The target is a thioredoxin family protein from Clostridium.

Target sequence: MMMKITASKEVENLINNEPISIVYFTGTTCMACDVIKEKVSEIIKGYPKVKMGIINGEEEVKLAADYSVFSLPLLILYVDGKESFRASRNFSVLEFTEILDRYYTMMEL

Starting nanobody, numbered sequentially along the chain: QVQLQESGGGLVQPGGSLRLSCAASGTTVSSSLMGWYRQAPGKERELVASINRRGRTTYAESVEGRFTISRDNVKNTLYLQMNSLKPEDTAMYYCRDMMTGSWGQGTQVTVSS

The two are predicted to dock like this:
Amino acid sequence: MMMKITASKEVENLINNEPISIVYFTGTTCMACDVIKEKVSEIIKGYPKVKMGIINGEEEVKLAADYSVFSLPLLILYVDGKESFRASRNFSVLEFTEILDRYYTMMEL
Amino acid sequence: QVQLQESGGGLVQPGGSLRLSCAASGTTVSSSLMGWYRQAPGKERELVASINRRGRTTYAESVEGRFTISRDNVKNTLYLQMNSLKPEDTAMYYCRDMMTGSWGQGTQVTVSS
């Protein structure tokens, strides 16, 4: 499930209320951002308890800085409220799904 | 190059069963997130079942309890056992490697008296 986020409290609620969550910082002028978003969106359909929040990092500059996001796109994986993995536009789908598989299984989801 | 070939579709009466097969090459079904999708006339493709590398399965609400996804790692083949079929299950069924985005060509399932 994906949701658009524009406020820090929404990010905190996602991270702290979900066993596994993804925070994805994107931009409207970034074509690679849409391709990566769509790929991740399809993959998480196989992991129904994973939630994804989408933040426009071009609009929410302060929010992006608060999470140490200084270039777009950036994907951050949270497990049990803690950052477990982050990746830029060059992330490996294989690496991402291996990490996701491991945590999803360890948490018996 | 990933190649996926579905088979096992056909015409069946309501309440009947079918088993779909998806033979894979260029990918290993046990090393990917694999899924069965379906597309009914006039509707978008929808995921009906998935199986991940660790064997964990998911099902769409409309098929849970009636459909079972599985795989045979020796034959490198993905399966969908479809029981208690309903007219609403009529669709073209597609196998997909969800990590690469590769699709099969589809097999038709028609549930009609």

All structures and outcomes here are computed, so every statement about binding is a prediction from a modeled interface, not a measurement.

The first variant is L33I in the nanobody's CDR1, where leucine packs against the target's Ile43 and Gly46. It is predicted to be harmful, and the model no longer places the nanobody with confidence. Isoleucine branches closer to the backbone, which may fit poorly in this binding orientation.

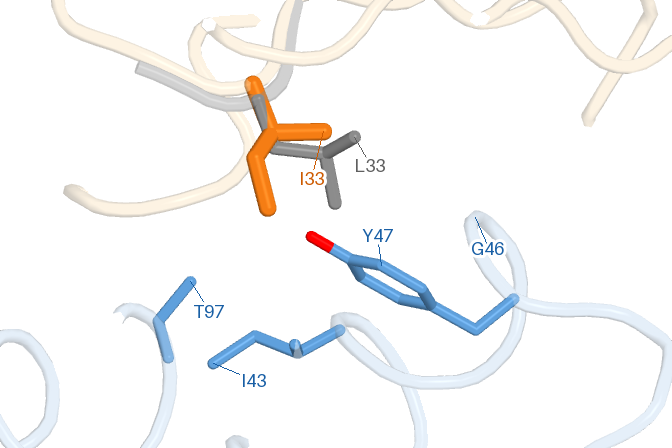
L33I near target Ile43, Gly46, Tyr47 and Thr97, with the old side chain gray, the new one orange and target residues blue. Each close-up shows one of several predicted models, with close polar atoms joined by dashes; the discussion ignores those that don't recur across predictions.

M98R changes a CDR3 methionine that only grazes the target's Glu42, Ile43, Lys45 and Gly46. The prediction is that this hurts, and no reliable complex emerges. Arginine could in principle pair with Glu42, but it would also bring positive charge near Lys45.

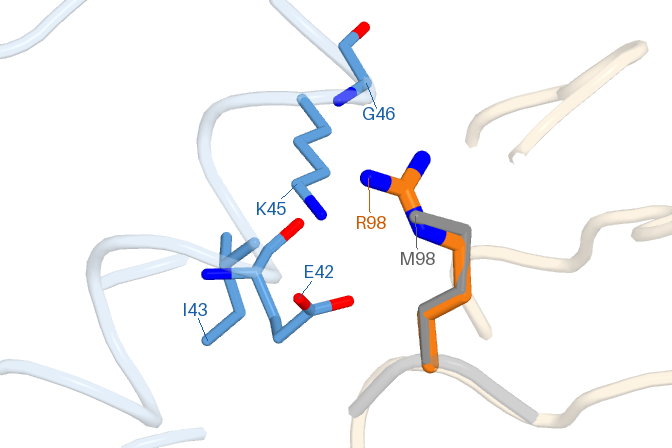
M98R laid onto the earlier pose, beside target Glu42, Ile43, Lys45 and Gly46.

In CDR2, S50R replaces a serine in faint contact with target Gly46. This comes out as harmful in the prediction, leaving the binding mode uncertain. There may be too little room for arginine so close to the target's backbone.

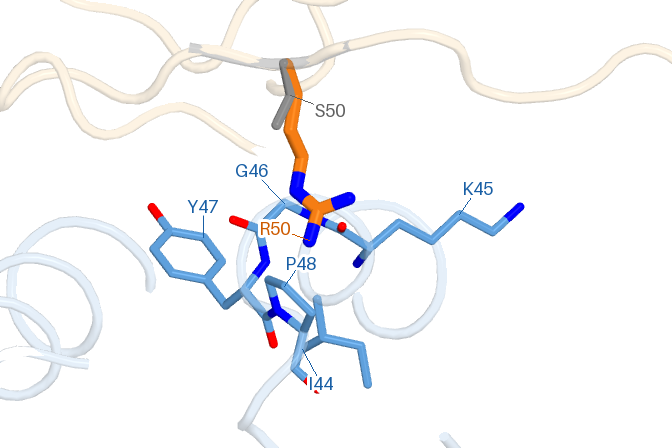
S50R overlaid on the earlier pose, with target residues Ile44 through Pro48.

Met99 in CDR3 rests on the target's Leu94 and Thr97, and M99Q makes it polar. The mutation is predicted to be harmful, with no dependable docking. An amide is probably a poorer partner than methionine for this fairly greasy patch.

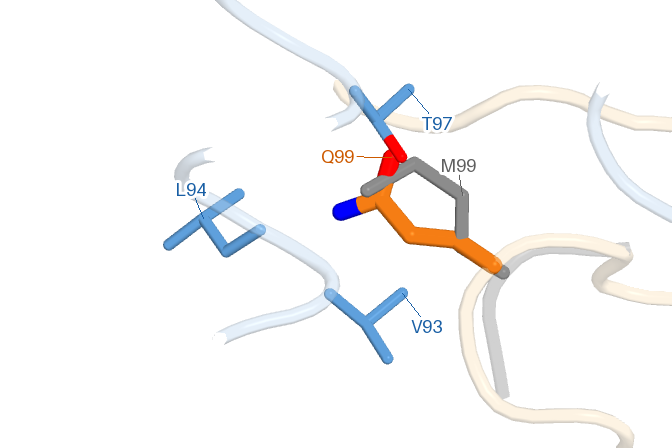
M99Q with target Val93, Leu94 and Thr97.

N52E+R53S+R54K rewrites a stretch of CDR2. Asn52 lightly touches target Tyr47 and Asp101, while Arg54 packs on Asp101 and Thr105. Arg53 packs against Thr97, hydrogen-bonds to it, and forms salt bridges with Glu98 and Asp101. The combination is predicted to be harmful and yields no trustworthy pose. Removing positive charge and adding negative charge beside an acidic helix is a plausible cause, though the mutations can't be separated here.

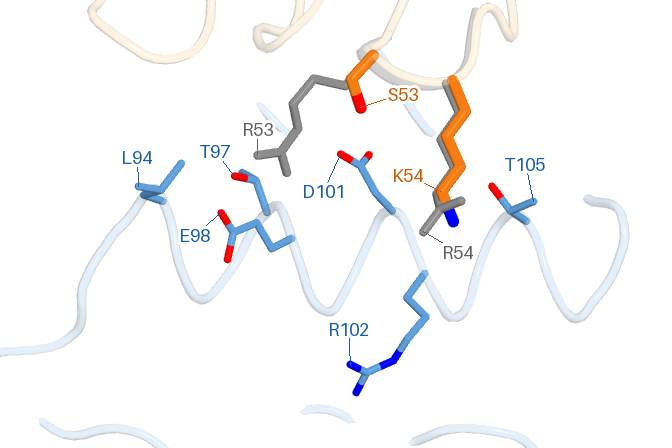
R53S and R54K on the earlier pose, with target Leu94, Thr97, Glu98, Asp101, Arg102 and Thr105.

L33R puts a charge in place of the leucine lying on target Ile43 and Gly46. It is predicted to be harmless but no real gain, so the starting design stays. The nanobody shifts, and Arg33 packs on Tyr47, forms a salt bridge with Asp101 and hydrogen-bonds to Thr105. Losses elsewhere may cancel these gains: framework Tyr37 gives up its hydrogen bond to target Glu42, and framework Leu47 leaves target Lys45.

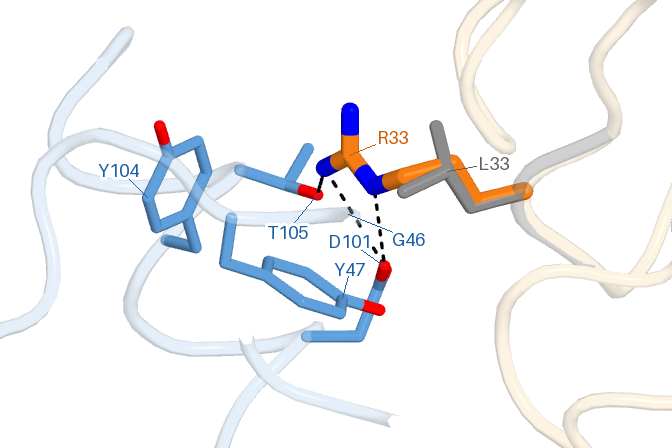
L33R with the old binder laid onto the new pose, near target Gly46, Tyr47, Asp101, Tyr104 and Thr105.

R54Y swaps the CDR2 arginine that lies against target Asp101 and Thr105 for an aromatic residue. The modeled effect is harmful, and the complex becomes uncertain. A broad, rigid ring may sit badly on this helix.

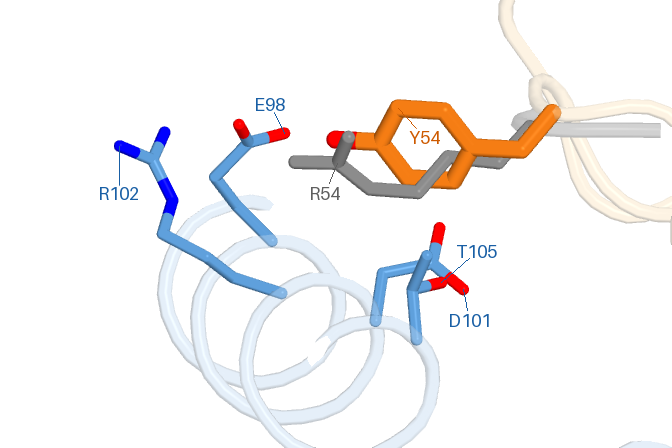
R54Y beside target Glu98, Asp101, Arg102 and Thr105.

Arg96 in CDR3 forms a salt bridge with target Glu42, and the next variant is R96Y. It is predicted to be harmful, with no settled placement. Tyrosine cannot supply the charge, which suggests that the pairing helps anchor the nanobody.

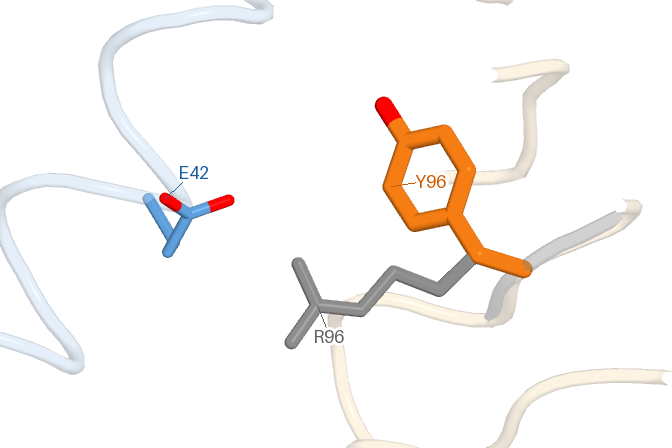
R96Y superposed on the earlier pose, facing target Glu42.

M98W enlarges the methionine that skims the target's surface around Glu42 and Lys45. Harmful is the prediction, and the model finds no convincing fit. Light contact need not mean spare room, and tryptophan may be too bulky.

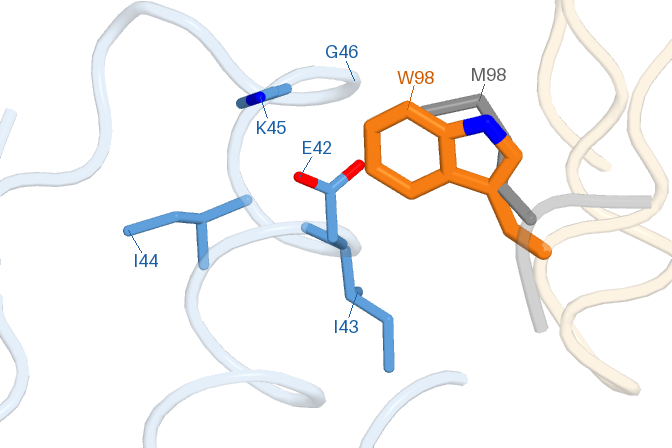
M98W on the earlier pose, with target residues Glu42 through Gly46.

N52E now appears alone, changing the asparagine that brushes target Tyr47 and Asp101. It is predicted to be harmful and gives no secure orientation. Repulsion from Asp101 is a likely reason, and this mutation could be enough to explain the earlier triple variant.

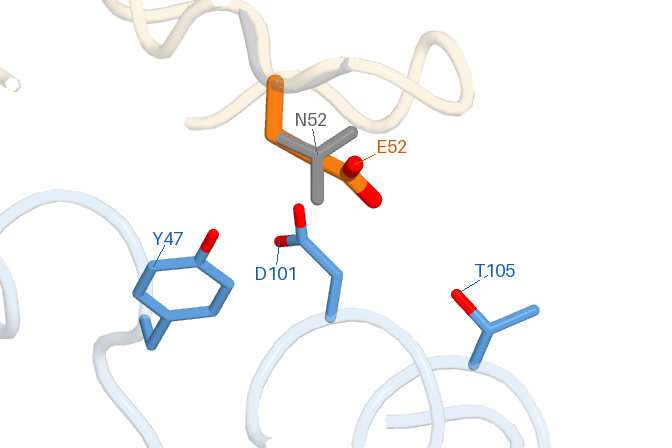
N52E placed on the earlier pose, near target Tyr47, Asp101 and Thr105.

T58N changes a CDR2 threonine that packs on target Pro48. This is predicted to be helpful, and the variant becomes the best design so far. Asn58 keeps the proline contact and adds a hydrogen bond to the backbone of Gly46. Its amide reaches farther than threonine's hydroxyl, which probably lets it satisfy an exposed backbone group at the end of the helix.

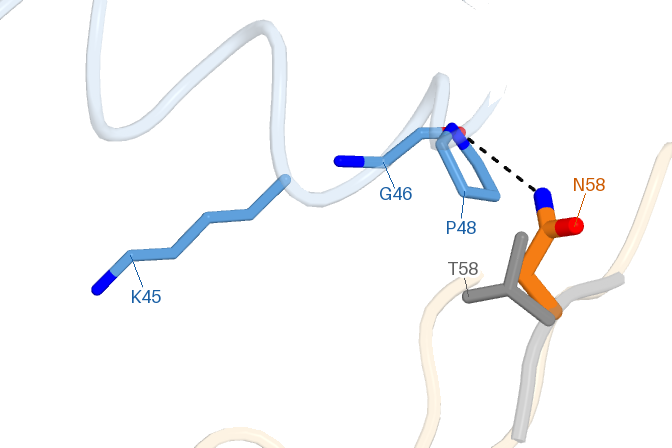
T58N with target Lys45, Gly46 and Pro48.

On that background comes R53M+R54L+T57I, all in CDR2. Arg53 hydrogen-bonds to target Thr97, packs on Thr97 and Glu98, and pairs with Asp101. Arg54 lies against Asp101, Arg102 and Thr105, while Thr57 has no steady contact. Together the mutations are predicted to be helpful, and all are carried forward.

The pose shifts, with Met53 packing on target Leu94 and Thr97, and Leu54 on Thr97, Glu98 and Asp101. Ile57 makes no lasting contact. The nanobody's Asn52 and Arg56 both engage target Tyr47, although Tyr37 and Leu47 lose their contacts. Arg56 now also pairs with Asp101, which may free positions 53 and 54 to cover the helix with nonpolar side chains. No single mutation can be given the credit.

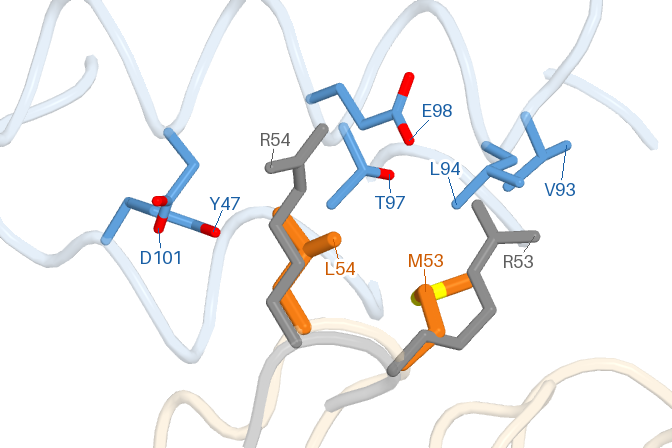
R53M and R54L with the old binder laid onto the new pose, near target Tyr47, Val93, Leu94, Thr97, Glu98 and Asp101.

R56L replaces that CDR2 arginine, which packs on target Tyr47, forms the salt bridge with Asp101 and hydrogen-bonds to Thr105. It is predicted to be very harmful, and confidence in the complex is lost. Leucine might still pack on a ring, but it can make neither polar interaction.

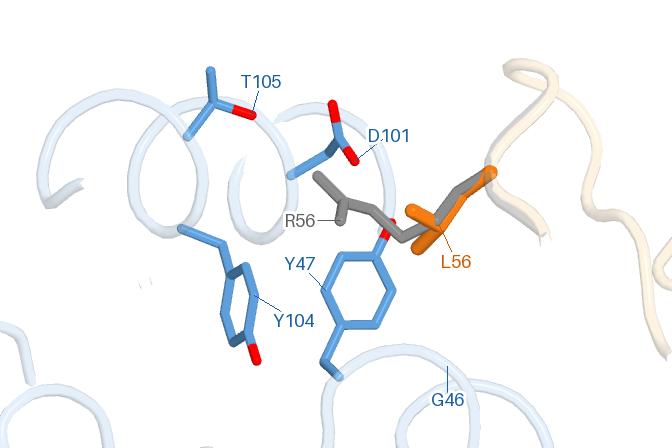
R56L overlaid on the earlier pose, with target Gly46, Tyr47, Asp101, Tyr104 and Thr105.

L33I returns on the current background, where the leucine touches target Glu42 and Ile43. This time it is predicted to be helpful, giving a new best design so far. Ile33 contacts only Ile43, but framework Leu47 regains target Lys45 and Asn58 regains its hydrogen bond to Gly46. Less favorably, the nanobody's Met53 leaves Leu94, its Met99 leaves Ile43, and its Arg96 comes near the like-charged Lys45. Isoleucine seems to seat the shifted interface better, so a mutation's value can depend on the pose it is tested in.

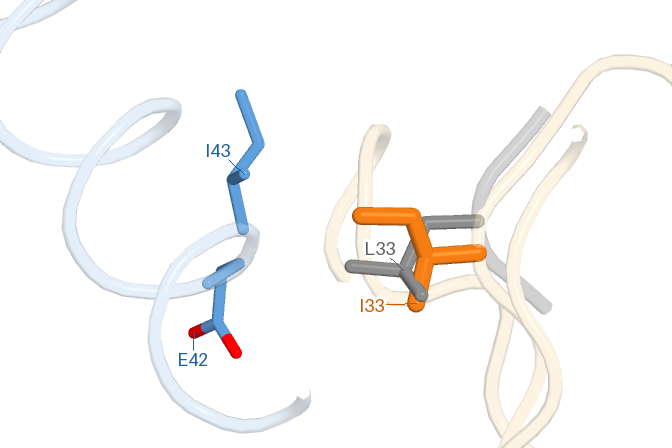
L33I beside target Glu42 and Ile43.

T100S trims a CDR3 threonine that has no stable contact with the target. The change is predicted to be harmless, with no clear benefit, and is not kept. Serine stays out of the interface too, which fits the unchanged outcome.

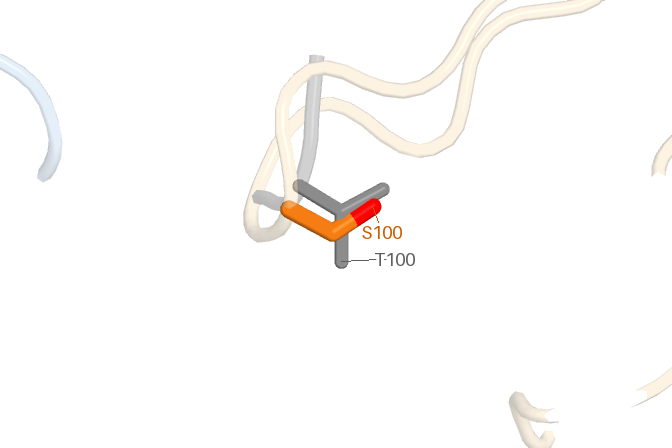
T100S, with no target residue close enough to be drawn.

M98H changes the CDR3 methionine that by now packs on target Glu42 and Lys45. The prediction is strongly harmful. His98 packs on Glu42 and even hydrogen-bonds to it, but both this position and framework Leu47 lose contact with Lys45. The new bond apparently can't replace that packing. As with arginine and tryptophan, the site seems to prefer a slim, flexible, nonpolar chain.

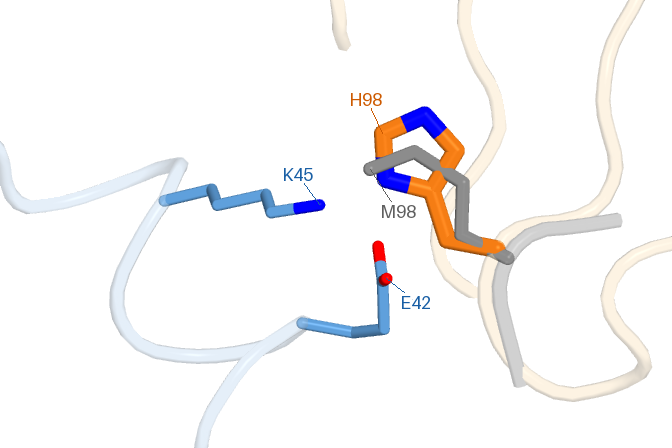
M98H with target Glu42 and Lys45.

R56S shortens the arginine that reaches target Tyr47, Asp101 and Thr105. This is predicted to be severely harmful, and no credible pose remains. Serine is polar but short and uncharged, so together with R56L it suggests that this position needs reach and positive charge.

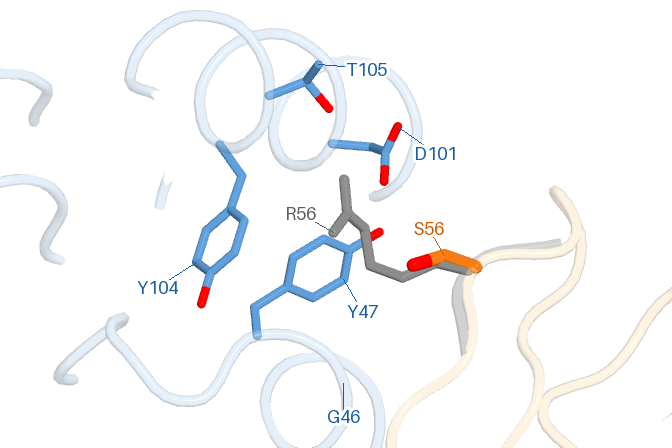
R56S on the earlier pose, near target Gly46, Tyr47, Asp101, Tyr104 and Thr105.

The best design overall carries L33I+R53M+R54L+T57I+T58N. It has a confidently modeled interface and is predicted to bind far better than the starting nanobody.

Final sequence: QVQLQESGGGLVQPGGSLRLSCAASGTTVSSSIMGWYRQAPGKERELVASINMLGRINYAESVEGRFTISRDNVKNTLYLQMNSLKPEDTAMYYCRDMMTGSWGQGTQVTVSS

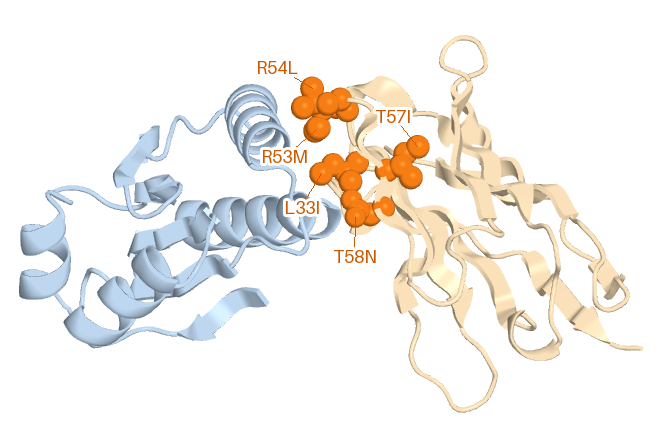
The final complex, with the target pale blue, the nanobody pale orange and side chains that differ from the start as orange spheres.

The predictions favor a binder that spans two target helices and the Tyr47–Pro48 loop, with an arginine anchored on each helix. Arg56 pairs with target Asp101 while also engaging Tyr47 and Thr105, and Arg96 pairs with target Glu42. Along the loop side, small amides suit the site: Asn52 hydrogen-bonds to Tyr47, and Asn58 to the backbone of Gly46.

Around these anchors, the models favor medium-sized nonpolar side chains. In the final pose, the nanobody's Ile33 sits on Ile43, Leu47 on Lys45, Met98 on Glu42 and Lys45, and Met99 on Lys39 and Glu42. Met53 and Leu54 cover the helix around Thr97, though they are supported only as a group with Ile57.

The predictions argue against replacing either anchoring arginine, putting an acid at binder position 52, or swapping Met98 for a charged or aromatic residue. Arginine at 50, tyrosine at 54 and glutamine at 99 are also disfavored, but they were tested only on the starting design, and L33I shows that such preferences can change once the pose moves.